Researcher: The target is a bacterial nucleotide-binding protein: MKDKVEELINEAQEHTLDKNIYLHQKLREHYTKSTPELQGWIAECEDYILKNYGKDSAPWRIFERLDVRKFDGNYPEDFDKQKKKIISALTSCLRIKSTKNTVNHIPTPELDLSKVFIVHGHDELLKNEVARFIEKLKLEAIILHEKASSGKTIIEKIEEYSNVGFGIVLYTGCDIGAKNEENPTLQNRARQNVVFEHGFLISKIGRRNVCALVKGDIEKPNDISGVVYVSTQEEWRLSISKELKNSGYNIDMNLVI

The starting minibinder is: SEDERFDSLLEKYPELNKLFDELMSLFLQLVSQRQDKRDRGDDDDEDEVQEKLYRKYKKLFDAFLKVYYEALKKEEEEEEEEEEQ

Modelled complex:
Amino acid sequence: MKDKVEELINEAQEHTLDKNIYLHQKLREHYTKSTPELQGWIAECEDYILKNYGKDSAPWRIFERLDVRKFDGNYPEDFDKQKKKIISALTSCLRIKSTKNTVNHIPTPELDLSKVFIVHGHDELLKNEVARFIEKLKLEAIILHEKASSGKTIIEKIEEYSNVGFGIVLYTGCDIGAKNEENPTLQNRARQNVVFEHGFLISKIGRRNVCALVKGDIEKPNDISGVVYVSTQEEWRLSISKELKNSGYNIDMNLVI
Amino acid sequence: SEDERFDSLLEKYPELNKLFDELMSLFLQLVSQRQDKRDRGDDDDEDEVQEKLYRKYKKLFDAFLKVYYEALKKEEEEEEEEEEQ
């Protein structure tokens, strides 16, 4: 994969301003017109970054700032600036690991793909069931509310385990999409904290590397949101195992049953 | 309890509580169904709105964490001063 990145970077030397510029005879000004070759190179770079690093990656954050319209028109001085943005995005790929097993997921470099966060509310039975399943898969379940830490909040604990690549957030149906609230009780605050912890995990490790496992009746979330929800009324062990595999974990599917 | 400590920080520091409320509101926007569905095969514009919302959420979370750790530092300094008295 890195040989391809170096090829794309080296190919940039072939896409010169001279090949993509003309003099407009009436206006006597230089205009740029991107050739099919330049357009193909840009598309190939975009496709490579998206397929191998995903939209939540540093290479993509650099690449998405590209304004492809500035390769066409009356801004020839911007040509080199836009090309440098592409080269910078590709160069950042050389410093970041890609995954071969995921299309839409990029775990951070140095991830420990043997550990999984578990964030839970009040359902101890579901927590224990999920933890046993994760351990059956030969993974370590990091149950954040049970790690001993006088004085530390869950935020500080998640920061301490910064190399964990997947999280499972355990809800009841009352925790998600429930009506609310003429009655802001301790239960309502506990619900808000689970939702906050879910949001923290998706912010920290990416929403495709976090799975909400929901007990009870729920409306299906919108798939476009990119946030993963699984019901305990479905084959959730299989669904969680597939999501772990999509996040780059090495899962023996024979252990799933 | 960890939840009680977190809740007390939100109650004591109004800026932190305001950011928490904004995070909760924005998370609900992020996970809710879109009002106008896009089933016409032109998904990039729809995905762009969701990606912008997600990036806004991540930036807001970074701001929350900055204020959160400032509040924690103040709490630790107050606890040390009380022990000295």
């Amino acid at each position: 994969m890195k040989d391809k990145v170096e090829e794309l970077i080296n190919e940039a030397q072939e896409h010169t301003l001279d090949k993509n510029i003309y003099l407009h005879q009436k206006l006597r000004e230089h205009y740029t017109k991107s050739t099919p070759e330049l357009q193909g190179w840009i598309a190939e770079c975009e496709d490579y970054i998206l397929k191998n690093y995903g939209k939540d990656s540093a290479p993509w954050r650099i690449f998405e700032r590209l304004d492809v319209r500035k390769f066409d028109g009356n801004y020839p001085e911007d040509f080199d600036k836009q090309k440098k943005k592409i080269i910078s995005a590709l160069t950042s790929c050389l410093r970041i690991k890609s995954t071969k097993n995921t299309v839409n997921h990029i775990p951070t470099p140095e991830l420990d793909l043997s550990k999984v966060f578990i964030v839970h509310g009040h359902d101890e039975l579901l927590k224990n069931e999920v933890a046993r399943f994760i351990e059956k898969l030969k993974l370590e379940a990091i149950i954040l509310h049970e790690k001993a830490s006088s004085g530390k909040t869950i935020i500080e604990k998640i920061e301490e385990y910064s190399n964990v690549g997947f999280g499972i957030v355990l809800y009841t149906g009352c925790d998600i999409g429930a009506k609310n609230e003429e009655n802001p009780t301790l239960q309502n605050r506990a619900r808000q904290n689970v939702v906050f912890e879910h949001g923290f995990l998706i912010s920290k490790i990416g929403r495709r590397n976090v799975c909400a496992l929901v007990k009870g009746d729920i409306e299906k979330p919108n798939d476009i949101s990119g946030v993963v929800y699984v019901s305990t009324q479905e084959e959730w062990r299989l669904s969680i195992s597939k999501e772990l595999k999509n996040s780059g974990y090495n899962i023996d599917m024979n252990l799933v049953i | 309890s960890e939840d009680e400590r977190f809740d007390s920080l939100l109650e004591k520091y109004p800026e932190l509580n305001k950011l928490f409320d904004e995070l909760m509101s924005l998370f609900l926007q992020l996970v809710s169904q879109r009002q106008d569905k896009r089933d016409r095969g032109d998904d990039d514009d729809e995905d762009e709105v969701q990606e912008k919302l997600y990036r806004k959420y991540k930036k807001l979370f970074d701001a929350f964490l900055k204020v959160y750790y400032e509040a924690l530092k103040k709490e630790e300094e107050e606890e040390e001063e009380e022990e000295e008295q």

Modeller: All structures and binding changes here are computational predictions, not observations.

Researcher: What does R34K/F61K/F64Y do to the binder?

Modeller: It is predicted to bind far more weakly, with no reliable placement on the target. The binder's Phe61 lies against target Phe196, Gly199, Phe200 and Ser203, and its Phe64 against Phe196. Putting charged lysine on this greasy surface is a likely cause, though the mutations aren't separated.

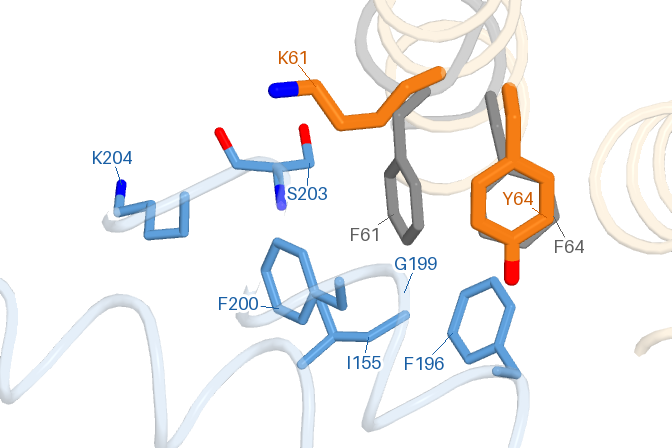
F61K/F64Y overlaid on the earlier pose near target Phe196 and Phe200, with old side chains gray, new ones orange and target residues blue. These views use one predicted model apiece and draw its polar contacts as dashes; the text follows the consensus of the predictions, so the two can differ.

Researcher: And M24V, in the binder's second helix?

Modeller: This candidate is expected to be a stronger binder and becomes the reference. Valine keeps methionine's contacts with target Gln192 and Val195 but loses Phe196. Binder Leu28 now reaches Val195, and binder Phe64 reaches Ile155, so the shorter side chain may let its neighbours settle closer.

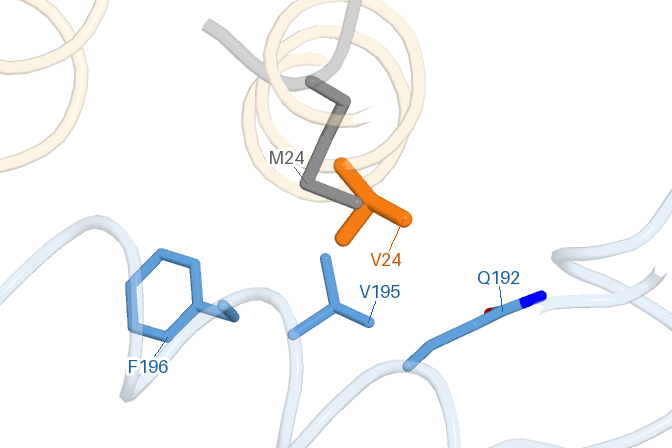
M24V beside target Gln192, Val195 and Phe196.

Researcher: What about F27M?

Modeller: It is predicted to bind more weakly. Methionine touches the same target residues, Val195, His198, Gly199 and Ile202, but a flexible chain probably fills the site less well than a flat ring. Binder Tyr68 also loses its hydrogen bond to target Glu156.

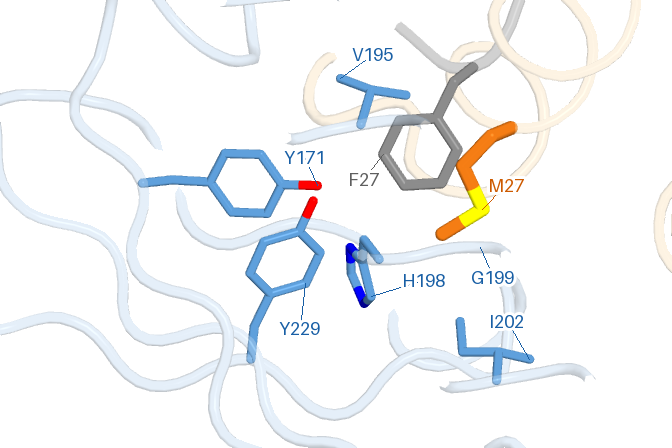
F27M among target Val195, His198, Gly199 and Ile202.

Researcher: How does K59N fare?

Modeller: Predicted binding is about the same, so the reference stays. Neither side chain at this third-helix position makes lasting contact with the target.

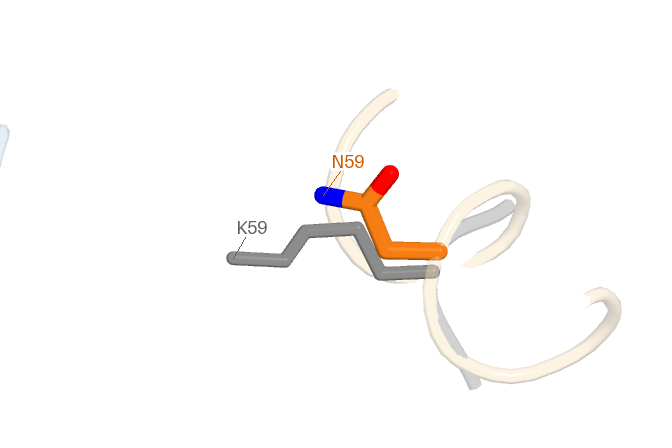
K59N, with the old binder overlaid on the new pose and no target residue close enough to draw.

Researcher: And D7N/E11D/K58A/K59N?

Modeller: The combination is predicted to bind more tightly, and all four mutations enter the reference. In the first helix, binder Asn7 keeps aspartate's hydrogen bond to target Asn193 and also rests against Arg189, which binder Asp11 grazes. Positions 58 and 59 make no persistent contact, while binder Tyr54 gains a hydrogen bond to the backbone of target Ser225. No single mutation can take the credit.

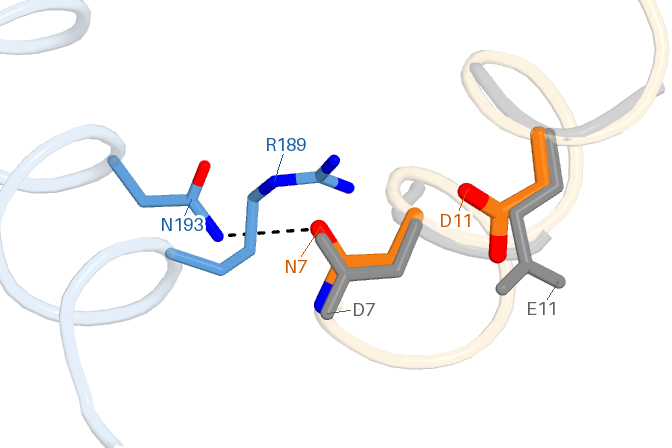
D7N/E11D near target Arg189 and Asn193, with the old binder overlaid on the new pose.

Researcher: What happens with E2S/F27M?

Modeller: A weaker binder is expected. Binder residue 2 trades a salt bridge with target Lys157 for a hydrogen bond to His145. Met27 keeps the ring's partners, but the binder shifts and its Val31 leaves target Val227. F27M was unfavourable alone, so it plausibly contributes here.

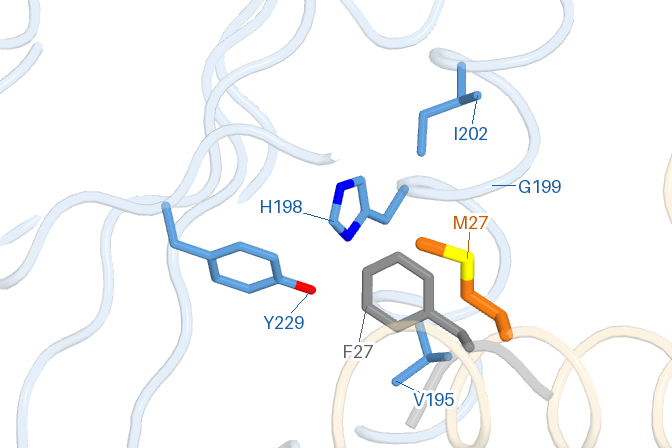
F27M near target Val195, His198, Ile202 and Tyr229.

Researcher: How about Q35H/F61A/F64R?

Modeller: This candidate is predicted to bind much more weakly, and its position is uncertain. Binder Gln35, in a loop, has no regular partner, whereas the two phenylalanines cover target Ile155, Phe196 and Phe200. Alanine would leave a gap and arginine would bring charge to that hydrophobic patch, which may explain the result.

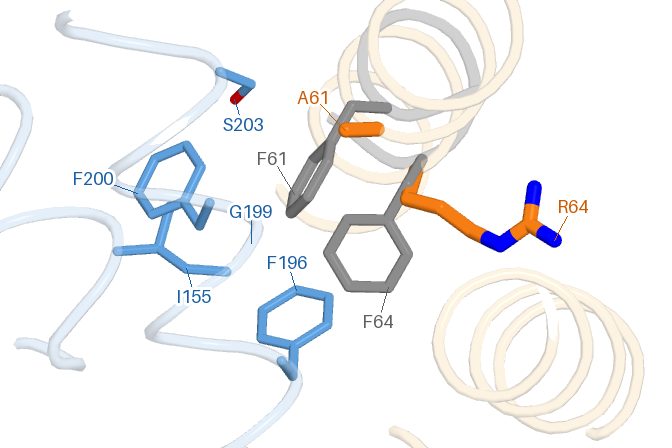
F61A/F64R overlaid on the earlier pose near target Ile155, Phe196 and Phe200.

Researcher: And D47E/L72K?

Modeller: Little change in binding is predicted, and neither mutation is kept. Binder residue 47 only brushes the target either way. Binder Lys72 replaces leucine's packing on target Glu156 with a salt bridge and hydrogen-bonds to the Gly151 backbone. Binder Phe64 and Tyr68 lose some packing, perhaps offsetting those gains.

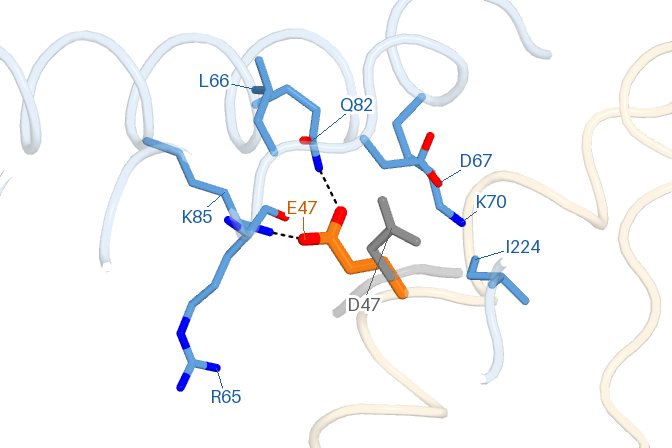
D47E near target Arg65 and Ile224, with the old binder overlaid on the new pose.

Researcher: What does D3E/F27R/F61T give?

Modeller: It is expected to be a far weaker binder, with no dependable pose. D3E preserves a negative charge that sits near target Glu197. The other mutations replace binder rings with a charged and a small polar side chain, probably poor partners for target Val195, Ile202 and Phe200.

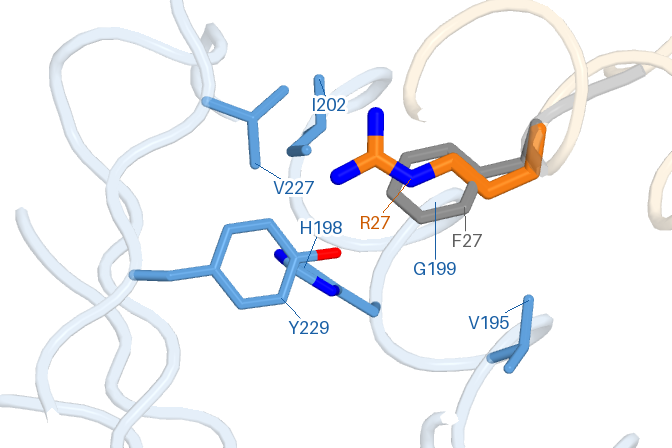
F27R overlaid on the earlier pose near target Val195, His198 and Ile202.

Researcher: What about D47E/F61L?

Modeller: The pair is predicted to bind more tightly and becomes the reference. Binder Glu47 has no lasting contact, and Leu61 keeps target Phe200 while giving up Phe196 and Gly199. These losses don't explain the gain, but position 61 seems not to need a ring if it stays hydrophobic and fairly bulky.

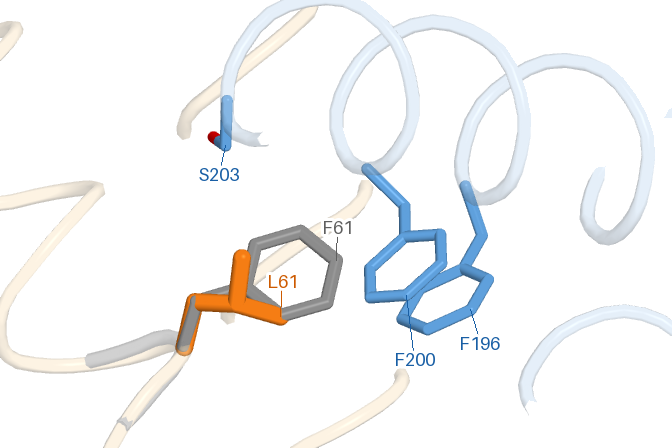
F61L beside target Phe196, Phe200 and Ser203, with the old binder overlaid on the new pose.

Researcher: And Y57F?

Modeller: Without that hydroxyl, the candidate is expected to be a weaker binder. Both rings lie on target Gly199, and binder Leu28 even gains a contact with Ile176, so the contacts leave the drop unexplained.

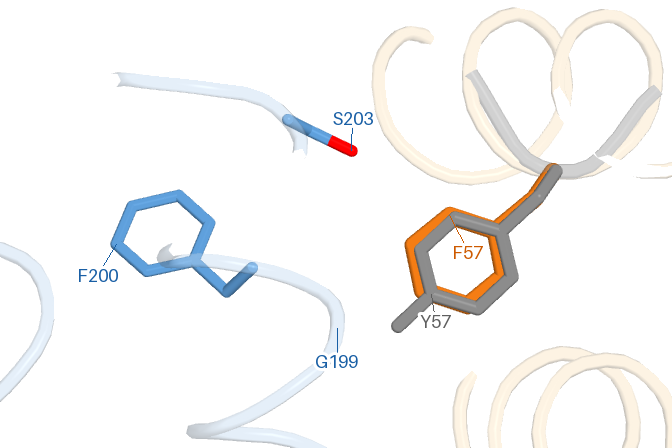
Y57F near target Gly199, Phe200 and Ser203, with the old binder overlaid on the new pose.

Researcher: What does E2S do alone?

Modeller: It is predicted to bind about as tightly as the reference and isn't kept. The binder's glutamate now only skims target His145 and Lys152, while serine rests on Thr153. Little seems to depend on this charge.

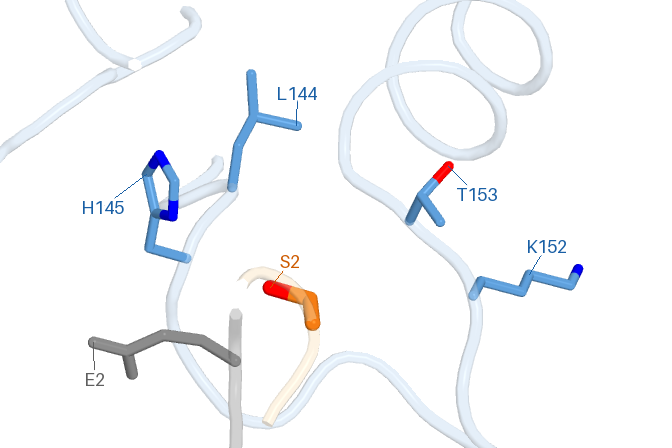
E2S near target His145, Lys152 and Thr153.

Researcher: And Q33V, in the binder's loop?

Modeller: Binding is expected to stay much the same, so glutamine remains. Valine retains contact with target Lys220 and Pro221 but loses Glu219 and a hydrogen bond to the Lys220 backbone, suggesting that bond contributes little.

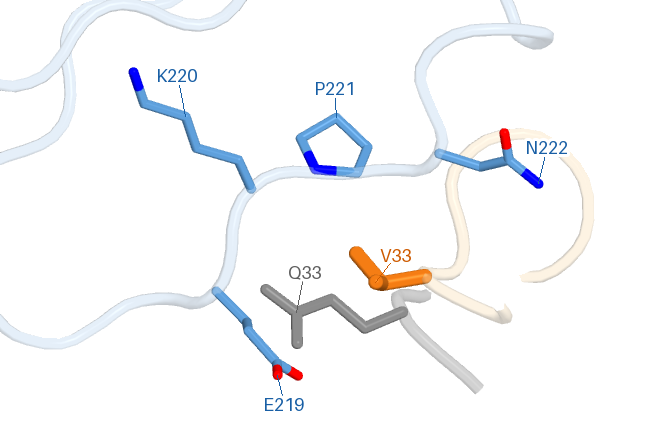
Q33V beside target Glu219, Lys220 and Pro221.

Researcher: How does E2S/D21Q/Q50I fare?

Modeller: This candidate is expected to be a stronger binder and becomes the reference. Binder Gln21 hydrogen-bonds to target Gln192, where aspartate had no stable partner. Binder Ile50 extends glutamine's contact with target Ile224 to Ser225, and binder Phe64 regains Ile155. Ser2 again rests on target Thr153. Since E2S alone changed little, the other two probably matter more, though their shares are unknown.

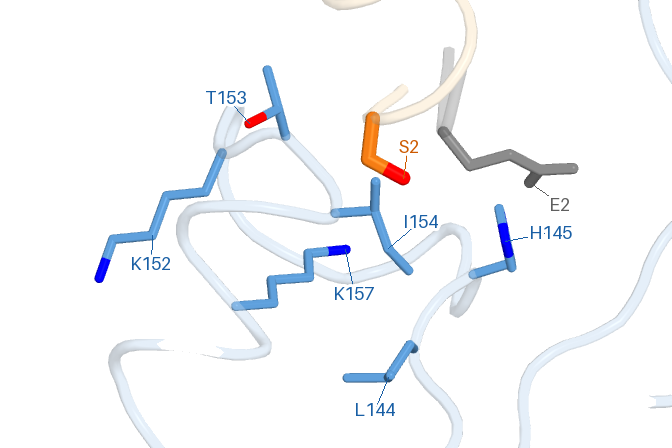
E2S near target His145, Thr153 and Lys157.

Researcher: Which design is best overall?

Modeller: That candidate, which is predicted to bind far more tightly than the starting design, with a confidently modelled interface. It carries E2S/D7N/E11D/D21Q/M24V/D47E/Q50I/K58A/K59N/F61L: SSDERFNSLLDKYPELNKLFQELVSLFLQLVSQRQDKRDRGDDDDEEEVIEKLYRKYANLLDAFLKVYYEALKKEEEEEEEEEEQ

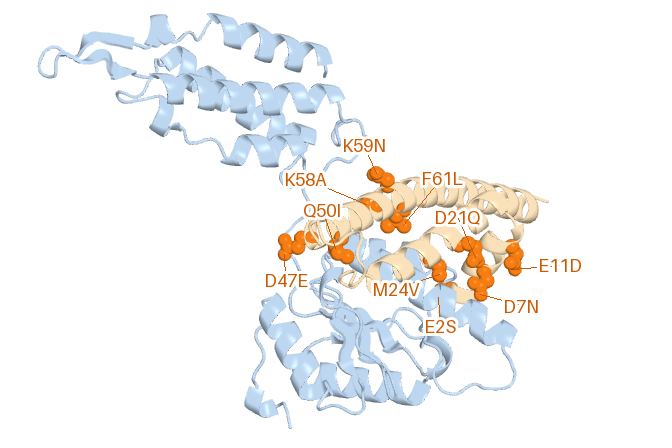
The final complex, with the target pale blue, the binder pale orange and side chains that differ from the start as orange spheres.

Researcher: What does this target want from a binder?

Modeller: The predictions favour hydrophobic cover over the target helix bearing Val195, Phe196, Phe200 and Ile202, and over nearby Ile155. On the binder, that means phenylalanine at 27, compact valine at 24, leucine or phenylalanine at 61, and the retained Phe6, Phe20, Phe64 and Leu65. Tyrosine is preferred to phenylalanine at 57.

Around this core, the favoured combinations put binder Asn7 by target Asn193, Asp11 in a salt bridge with Arg189, Gln21 by Gln192 and Ile50 on Ile224, although none was tested alone. Binder positions 2, 33 and 59 look tolerant. The predictions argue against methionine at 27, and above all against combinations that put charged or small side chains in place of the binder's hydrophobic ones at 27, 61 and 64.